# Nanobody replacements at the surface of ribonuclease VapC

A phenylalanine on a helix, surrounded by aliphatic and charged side chains, marks this site on the target, ribonuclease VapC from unclassified Chloroflexota. The binder is a nanobody (VHH). All structures are computed, and every outcome comes from a predicted interface score rather than a measurement.

Target sequence: MSRVFVDTSALLALLDRADPRHEPARAAFETLADSELMTHGYVVAETIAVTRRRLGVEGVITLLDDILPVIDVAPVEPAMHVKAQALYRESLSSGTSFVDRVSLAVIERDGITSALALDPDLAGPGLTLLPPP

Starting nanobody: QVQLVESGGGSVQPGESLRLSCQASGRSIKLMAMAWYRQAPGKQRELVARIVSNGRTQYGDSAWGRFTISRDNTRNTVYLQMTSLNVEDTAVYYCNGRDLFLILSGEKADYWGRGTQVTVSS

In silico complex, binder last:
Amino acid sequence: MSRVFVDTSALLALLDRADPRHEPARAAFETLADSELMTHGYVVAETIAVTRRRLGVEGVITLLDDILPVIDVAPVEPAMHVKAQALYRESLSSGTSFVDRVSLAVIERDGITSALALDPDLAGPGLTLLPPP
Amino acid sequence: QVQLVESGGGSVQPGESLRLSCQASGRSIKLMAMAWYRQAPGKQRELVARIVSNGRTQYGDSAWGRFTISRDNTRNTVYLQMTSLNVEDTAVYYCNGRDLFLILSGEKADYWGRGTQVTVSS
Repeated sequence: MSRVFVDTSALLALLDRADPRHEPARAAFETLADSELMTHGYVVAETIAVTRRRLGVEGVITLLDDILPVIDVAPVEPAMHVKAQALYRESLSSGTSFVDRVSLAVIERDGITSALALDPDLAGPGLTLLPPP
Repeated sequence: QVQLVESGGGSVQPGESLRLSCQASGRSIKLMAMAWYRQAPGKQRELVARIVSNGRTQYGDSAWGRFTISRDNTRNTVYLQMTSLNVEDTAVYYCNGRDLFLILSGEKADYWGRGTQVTVSS
């Protein structure tokens, strides 16, 4: 089974049916039924916070009870946190978020080649974004 | 038109085992979270076991260590293997399915069977 990284951007689009990217995200998610989905705790925390704000309690219940159970949440080790923080500090003008720096580190560590993501900052050599941009 | 049909219930003595089956039709369970719930007379329906699409399981307190949920996606069937049954396990057992993709579409995605009776008595 291939492993696929799941980003905050895709989770938010999945949860919000009014998002114009909802249907592409949902269709991509469906194609990944046989794949091992994974993310990290900073994505989870970010997604919970934004979902609570945008969609309220009902959106958070769907995230916690229906979506997260099918996603493996990998740890963010202290050394990875420190490295991502240093890279973020060095590139503040780039617009790449701290969570994205941690995501890129996890993707590299685990040899991930596909991501369920709508964030162009995750695009790069060796990583296929689903849905395709 | 998802239908869930439970079978395998019956009367047994304490300490015996039963295997419940839930046959689904109308939709593949491959992408569904499947569960067994039970309801004893005068009590609220409670979770016995759940198995999500990637195979992770969750067990209610009453089932801990004695019951095993499993799925066979090719037969579109979910099982509950119950061992070391006691009188307190007497209940109607219900199969439940939740389809995440229908939930995300805003459609009806929560399905229940009609239940199968399990009776444990000496």

Numbering runs sequentially along each chain and follows no antibody scheme. In the starting model, the binder's CDR3 covers target Phe29 and Asp66, CDR2 lies along target Pro69 to Asp72, and CDR1 reaches target Ala33 and Asp34. Each mutant is made from, and compared with, the parent sequence, meaning the best design up to that point.

## 1. L104F

Binder Leu104, in CDR3, rests against target Leu14, Arg26 and Phe29, and its backbone hydrogen-bonds to target His22. Phenylalanine here is predicted to strengthen binding, and the mutant becomes the parent sequence.

The ring keeps those contacts and also reaches target Ile67, so it probably fills the hydrophobic patch more fully. CDR1 and CDR2 contacts shift too, and binder Lys30 loses its salt bridge to target Asp34.

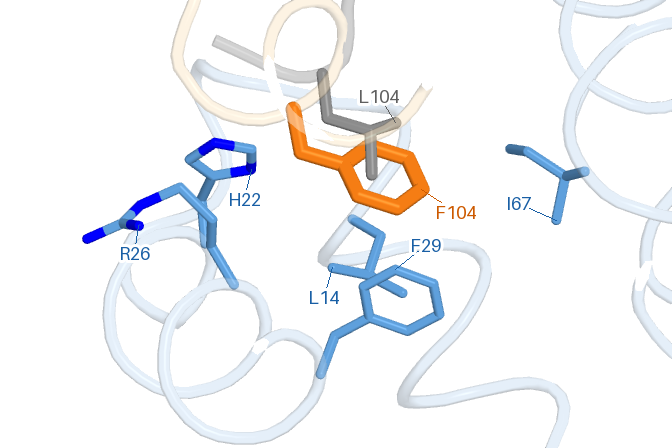
L104F, with the old side chain gray, the new one orange, and target Leu14, His22, Arg26, Phe29 and Ile67 blue. The close-ups each come from a single predicted structure, whose polar contacts are dashed; the text counts only contacts that most of the models share.

## 2. F104L/A109P

Binder Phe104, whose contacts include target Phe29 and Ile67, returns to leucine, while CDR3 Ala109, which has no lasting target contact, becomes proline. The pair is superior by the score and is carried forward.

Binder Leu104 and Leu100 both lose touch with target Ile67, and Pro109 finds no partner, so contacts do not explain the gain. Since the reversion undoes a favorable step, proline is the likely source, perhaps by stiffening the loop.

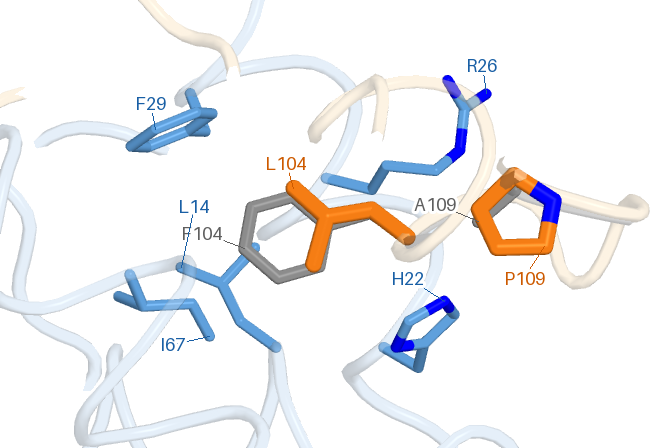
F104L/A109P with target Leu14, His22, Arg26, Phe29 and Ile67.

## 3. R56Y/S105T

In the current parent sequence, CDR2 Arg56 forms a salt bridge with target Asp65 and a hydrogen bond to the backbone of target Leu64. CDR3 Ser105 only grazes target Arg17 and Arg26. The double replacement is computed to be unfavorable and is dropped.

Binder Thr105 settles against target Arg26, but Tyr56 holds no steady contact. Losing a positive charge beside an acidic surface may outweigh the added packing, though neither replacement is tested alone.

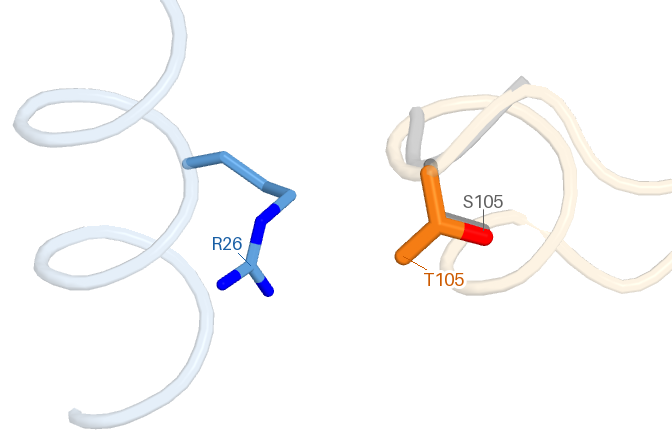
S105T beside target Arg26.

## 4. N54M

CDR2 Asn54 lies against target Pro69. With methionine in its place, the mutant is inferior by the score, and asparagine stays.

Met54 meets target Val70 and Asp72, while binder Arg56 loses its links to target Leu64 and Asp65. The longer side chain seems to reposition CDR2, trading polar contacts for less useful packing.

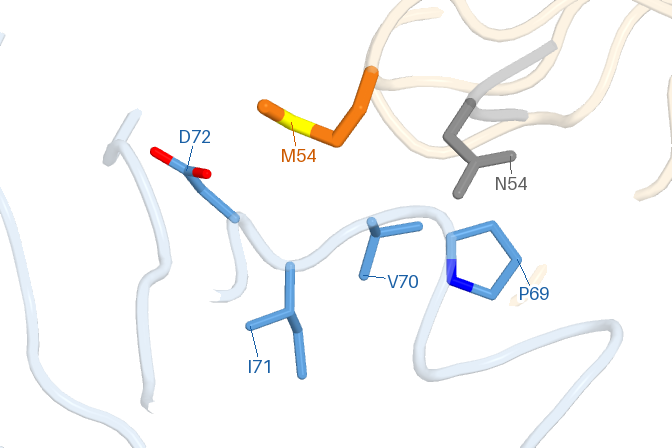
N54M with target Pro69, Val70, Ile71 and Asp72.

## 5. S53P/N54T

Both of these CDR2 residues engage target Pro69, Ser53 through a hydrogen bond to its backbone and Asn54 through packing. Replacing them is predicted to weaken binding, so the parent sequence stands.

Binder Pro53 touches target Val70, and Thr54 hydrogen-bonds to target Pro69 and lies along Val70 to Asp72. Binder Arg56, however, again loses its salt bridge and hydrogen bond. That loss, or backbone strain from proline, may cost more than the new contacts supply.

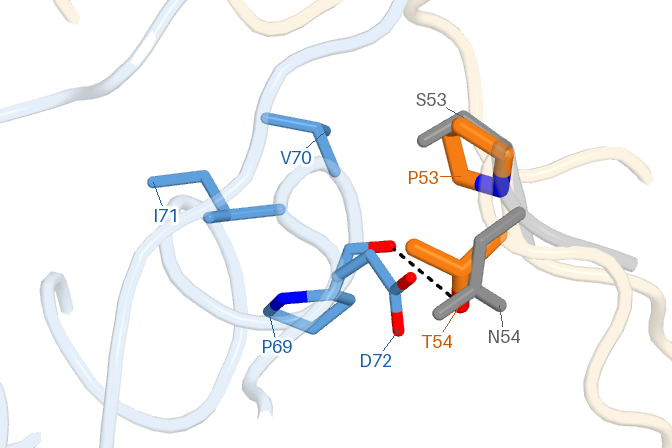
S53P/N54T beside target Pro69 to Asp72, with the old binder laid onto the new pose.

## 6. S53D/R98D

Aspartate replaces both CDR2 Ser53, bonded to the backbone of target Pro69, and CDR3 Arg98, the salt-bridge partner of target Asp66. The result is far inferior by the score and is discarded.

The complex cannot be modelled with confidence, leaving no new contacts to read. Repulsion is a plausible cause, since the mutant removes an ion pair and brings two carboxylates toward an acidic region.

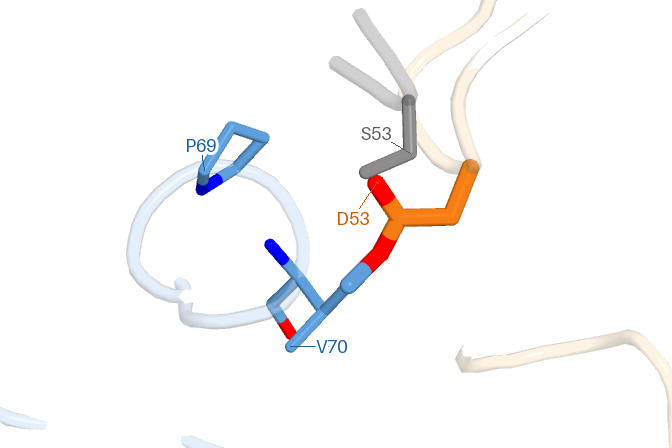
S53D near target Pro69 and Val70.

## 7. S53G/F101A

This mutant trims binder Ser53, which hydrogen-bonds to target Pro69, and CDR3 Phe101, which covers target Phe29 and Glu30. The change is computed to be unfavorable and is not kept.

Gly53 only brushes target Pro69, and Ala101 scarcely reaches target Glu30. Binder Leu100 also leaves target Val70. Lost packing and a looser CDR2 could each contribute.

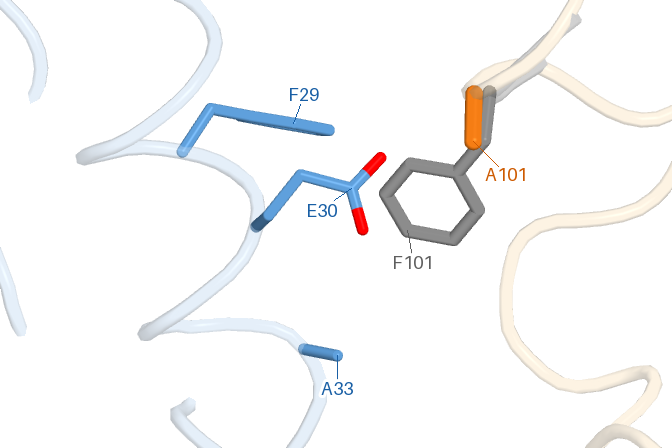
F101A with target Phe29, Glu30 and Ala33.

## 8. Q58F

Binder Gln58, in CDR2, makes no persistent contact with the target. Phenylalanine is predicted to weaken binding, and glutamine is retained.

The ring finds no partner either, and nearby binder Arg56 loses its hold on target Leu64 and Asp65. The effect is probably indirect, with the bulky neighbor disturbing the arginine.

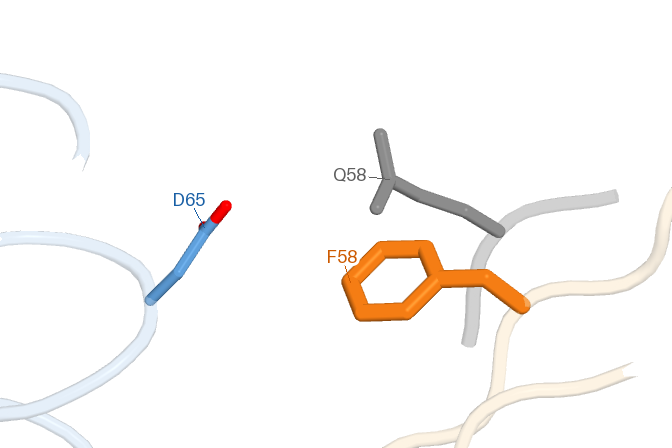
Q58F and target Asp65.

## 9. S53L/L100D

Binder Ser53 bonds to the backbone of target Pro69, while CDR3 Leu100 sits among target Phe29, Asp66 and Val70. Changing them to leucine and aspartate is computed to be strongly unfavorable, and neither goes forward.

No reliable binding geometry emerges. Aspartate at 100 would bury a charge between hydrophobic groups and another carboxylate, a likely penalty, although the loss of the serine hydroxyl may share the blame.

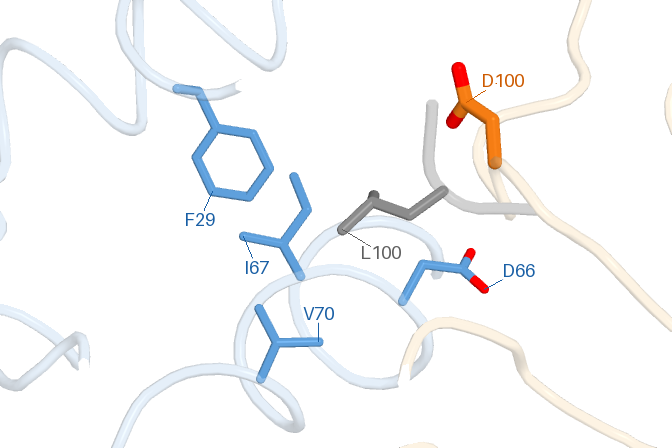
L100D laid onto the earlier design's pose, with target Phe29, Asp66, Ile67 and Val70.

## 10. I103V

CDR3 Ile103 leans on target Asp66. Shortening it to valine leaves the score essentially unchanged, and the parent sequence keeps isoleucine.

Val103 makes a backbone hydrogen bond to target Arg17 instead, while binder Arg98 gains packing against target Asp66 and binder Leu104 against target Ile67. These small gains and losses appear to cancel.

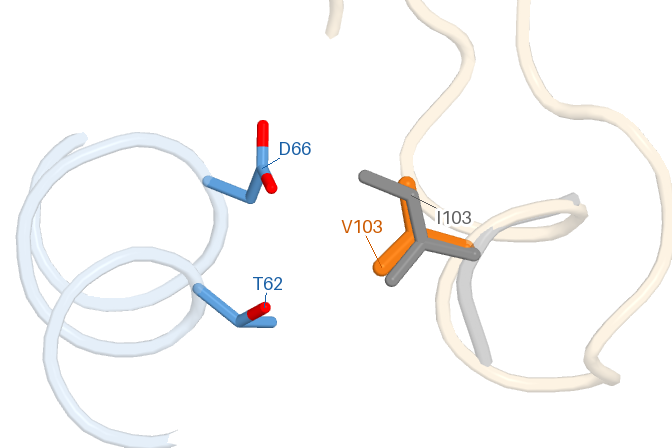
I103V with target Thr62 and Asp66.

## 11. R98A

Binder Arg98, paired with target Asp66, is now replaced alone. Alanine is predicted to weaken binding greatly, so arginine remains.

The nanobody no longer has a dependable placement on the target. Removing this one side chain is enough, without any added negative charge, which suggests that its salt bridge anchors CDR3. The same loss could account for mutant 6.

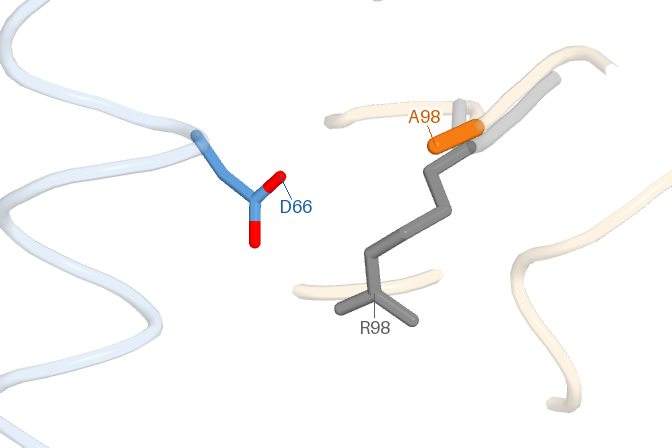
R98A opposite target Asp66.

## 12. V52I/L104N

CDR2 Val52 touches target Asp65 and Pro69, and CDR3 Leu104 occupies the patch formed by target Leu14, Arg26 and Phe29. By the score, the double mutant is far inferior, and it is set aside.

Its modelled complex is too uncertain to assign contacts. A polar amide in a largely hydrophobic patch is the more obvious chemical mismatch, but the extra bulk at binder position 52 is not tested separately here.

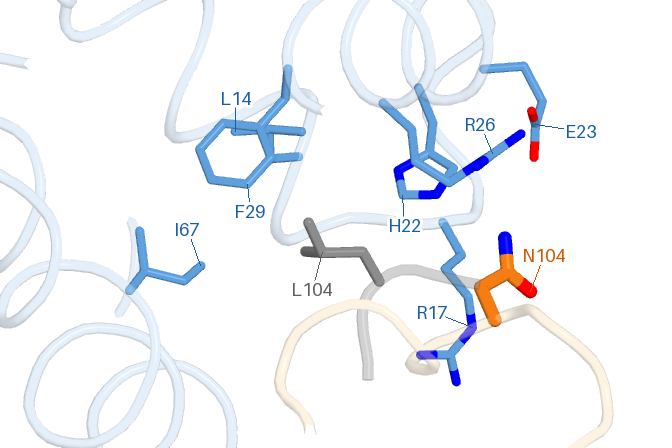
L104N laid onto the earlier design's pose, with target residues including Leu14, His22, Arg26 and Phe29.

## 13. L31I/A33V

In CDR1, Leu31 contacts target Val70, and binder Ala33 lies just within reach of target Asp65 and Asp66. Although both replacements are conservative, together they are computed to be highly unfavorable and are rejected.

Ile31 only skims target Ala33 and Val70, and Val33 has no stable contact. Both new side chains branch close to the backbone and may distort CDR1, but the modest contact changes do not fully explain so large a drop.

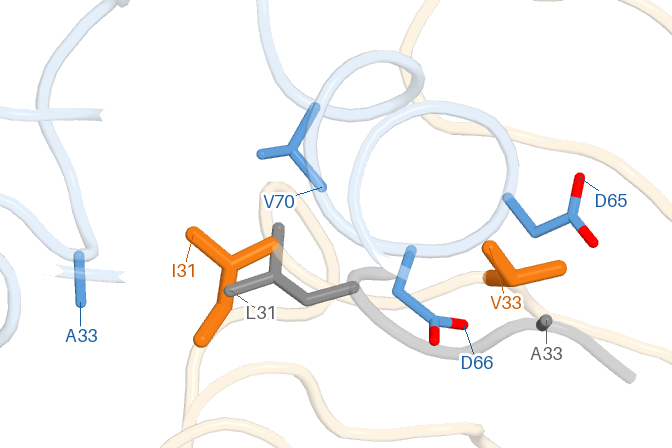
L31I/A33V with target Ala33, Asp65, Asp66 and Val70.

## 14. F101M/I103V

Binder Phe101 lies over target Phe29 and Glu30, and binder Ile103 against target Asp66. This CDR3 pair of replacements is predicted to strengthen binding, and both enter the parent sequence.

Met101 contacts target Arg26 and Glu30 and adds a backbone hydrogen bond to Arg26, while Val103 stays on target Asp66. In CDR1, Lys30 regains its salt bridge to target Asp34, and Leu31 moves from target Val70 to Glu30. Because I103V alone is neutral, methionine probably drives the gain, its flexible chain fitting the helix better than a rigid ring.

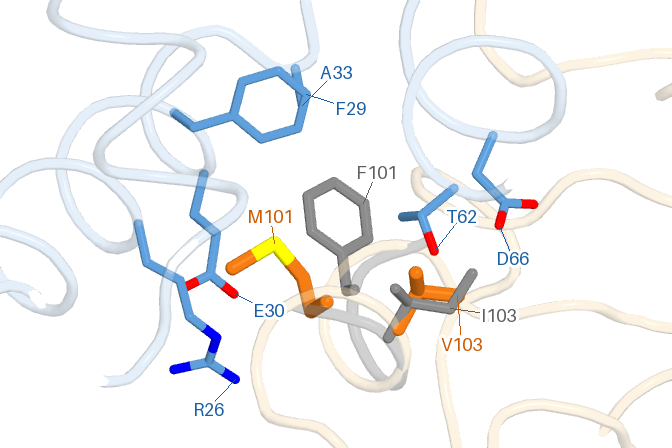
F101M/I103V with target Arg26, Phe29, Glu30, Ala33, Thr62 and Asp66.

## 15. S53D/R56F

In the new parent sequence, binder Ser53 makes only glancing contact with target Val70. Binder Arg56 now bonds to the backbone of target Pro69 and pairs with target Asp72. The mutant is far inferior by the score and goes no further.

Asp53 and Phe56 hardly touch the target, at Ala33 and Pro69 respectively, and binder Met101 loses its backbone hydrogen bond. Removing a cation while adding an anion probably suits this acidic surface poorly.

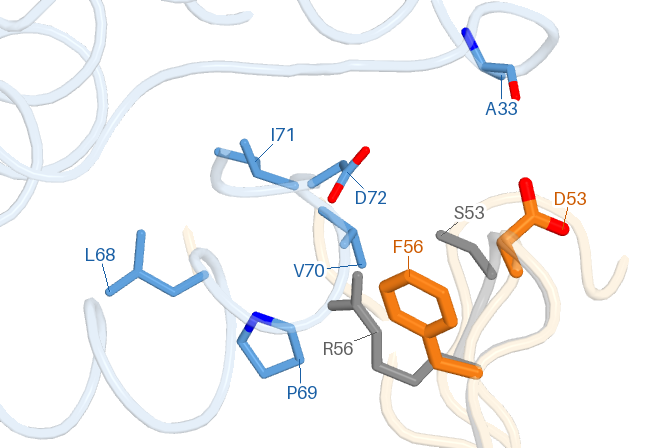
S53D/R56F with target Ala33 and Leu68 to Asp72.

## 16. L31G/M101V

Binder Leu31 rests on target Glu30 and Ala33, and binder Met101 on target Arg26 and Glu30. The two smaller residues are computed to be unfavorable, leaving the parent sequence as it is.

Gly31 has no regular contact, and Val101 keeps target Glu30 but loses both packing and hydrogen bonding to Arg26. These residues are probably too short to cover the helix, though their separate effects are unknown.

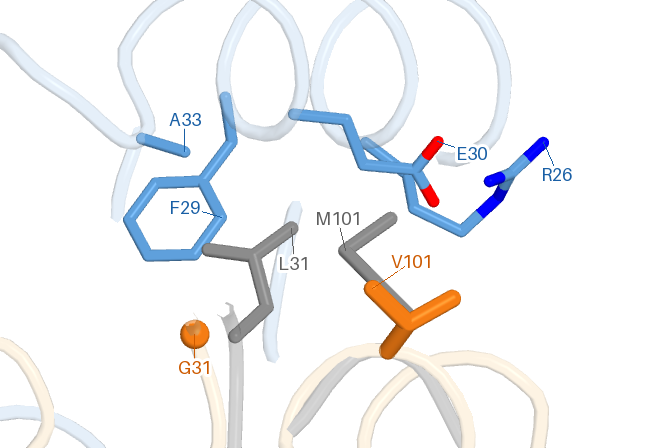
L31G/M101V with target Arg26, Phe29, Glu30 and Ala33.

## 17. L100I

Binder Leu100 sits against target Phe29 and Asp66. Its isomer isoleucine is predicted to weaken binding sharply, and leucine is kept.

Ile100 retains both contacts and adds target Ile67 and Val70. Meanwhile, binder Lys30 loses target Ala33 and Asp34, and binder Leu31 slides from target Glu30 back to Val70. The different branching seems to shift the whole nanobody, so extra local contacts come at the expense of CDR1.

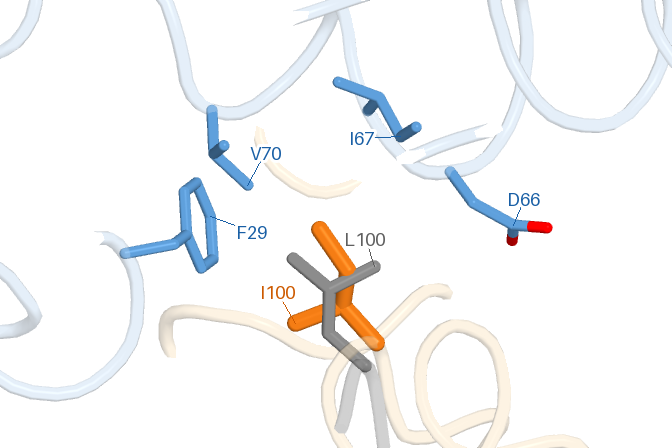
L100I with target Phe29, Asp66, Ile67 and Val70.

## 18. V52Y

CDR2 Val52 now contacts target Pro69 and Val70. Tyrosine is superior by the score and is carried forward.

Tyr52 touches the same residues, and binder Arg56 gains packing against target Pro69. Aromatic rings often stack well on proline, so a broader contact with this loop is a reasonable explanation.

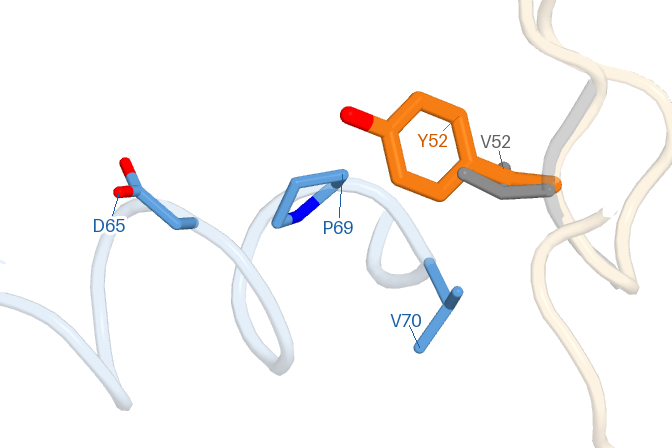
V52Y with target Asp65, Pro69 and Val70.

## The resulting design

The best design overall is mutant 18, which carries V52Y/F101M/I103V/A109P relative to the start. It is far superior to the starting nanobody by the score, and its interface is predicted with confidence.

Final nanobody: QVQLVESGGGSVQPGESLRLSCQASGRSIKLMAMAWYRQAPGKQRELVARIYSNGRTQYGDSAWGRFTISRDNTRNTVYLQMTSLNVEDTAVYYCNGRDLMLVLSGEKPDYWGRGTQVTVSS

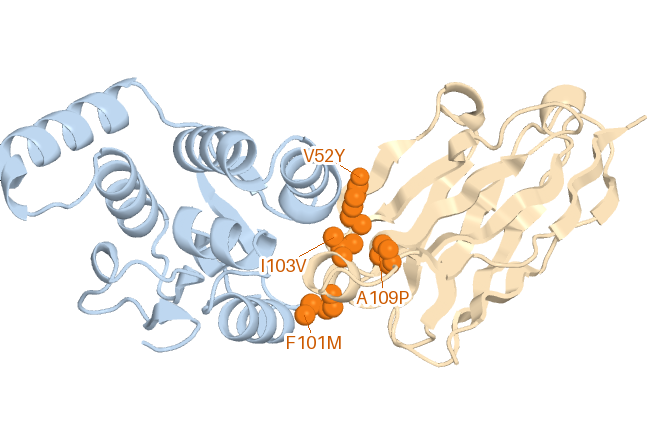
The final complex, with the target pale blue, the binder pale orange and the side chains that differ from the start as orange spheres.

## What this target wants from a binder

The predictions favor a hydrophobic CDR3 around target Phe29, held in place by binder Arg98 pairing with target Asp66. They prefer leucine over isoleucine at binder position 100, a long, flexible methionine at 101, and a large nonpolar residue, leucine or phenylalanine, at 104. Position 103 accepts valine or isoleucine, and proline at 109 appears to help without steady target contact.

Around this core, the favored binder places Tyr52 on target Pro69 and Val70, keeps Asn54 beside that loop, and rests Leu31 on target Glu30 and Ala33. Binder Lys30 and Arg56 supply positive charges for target Asp34 and Asp72.

The clearest things to avoid are removing binder Arg98 and putting isoleucine at 100, followed by methionine at 54 and phenylalanine at 58. Evidence from paired replacements also argues, less directly, against added aspartates, an aromatic in place of Arg56, polar residues at 100 or 104, and short side chains at 31 or 101. Added contacts tend to be computed as favorable when the surrounding loops keep their hold on the target.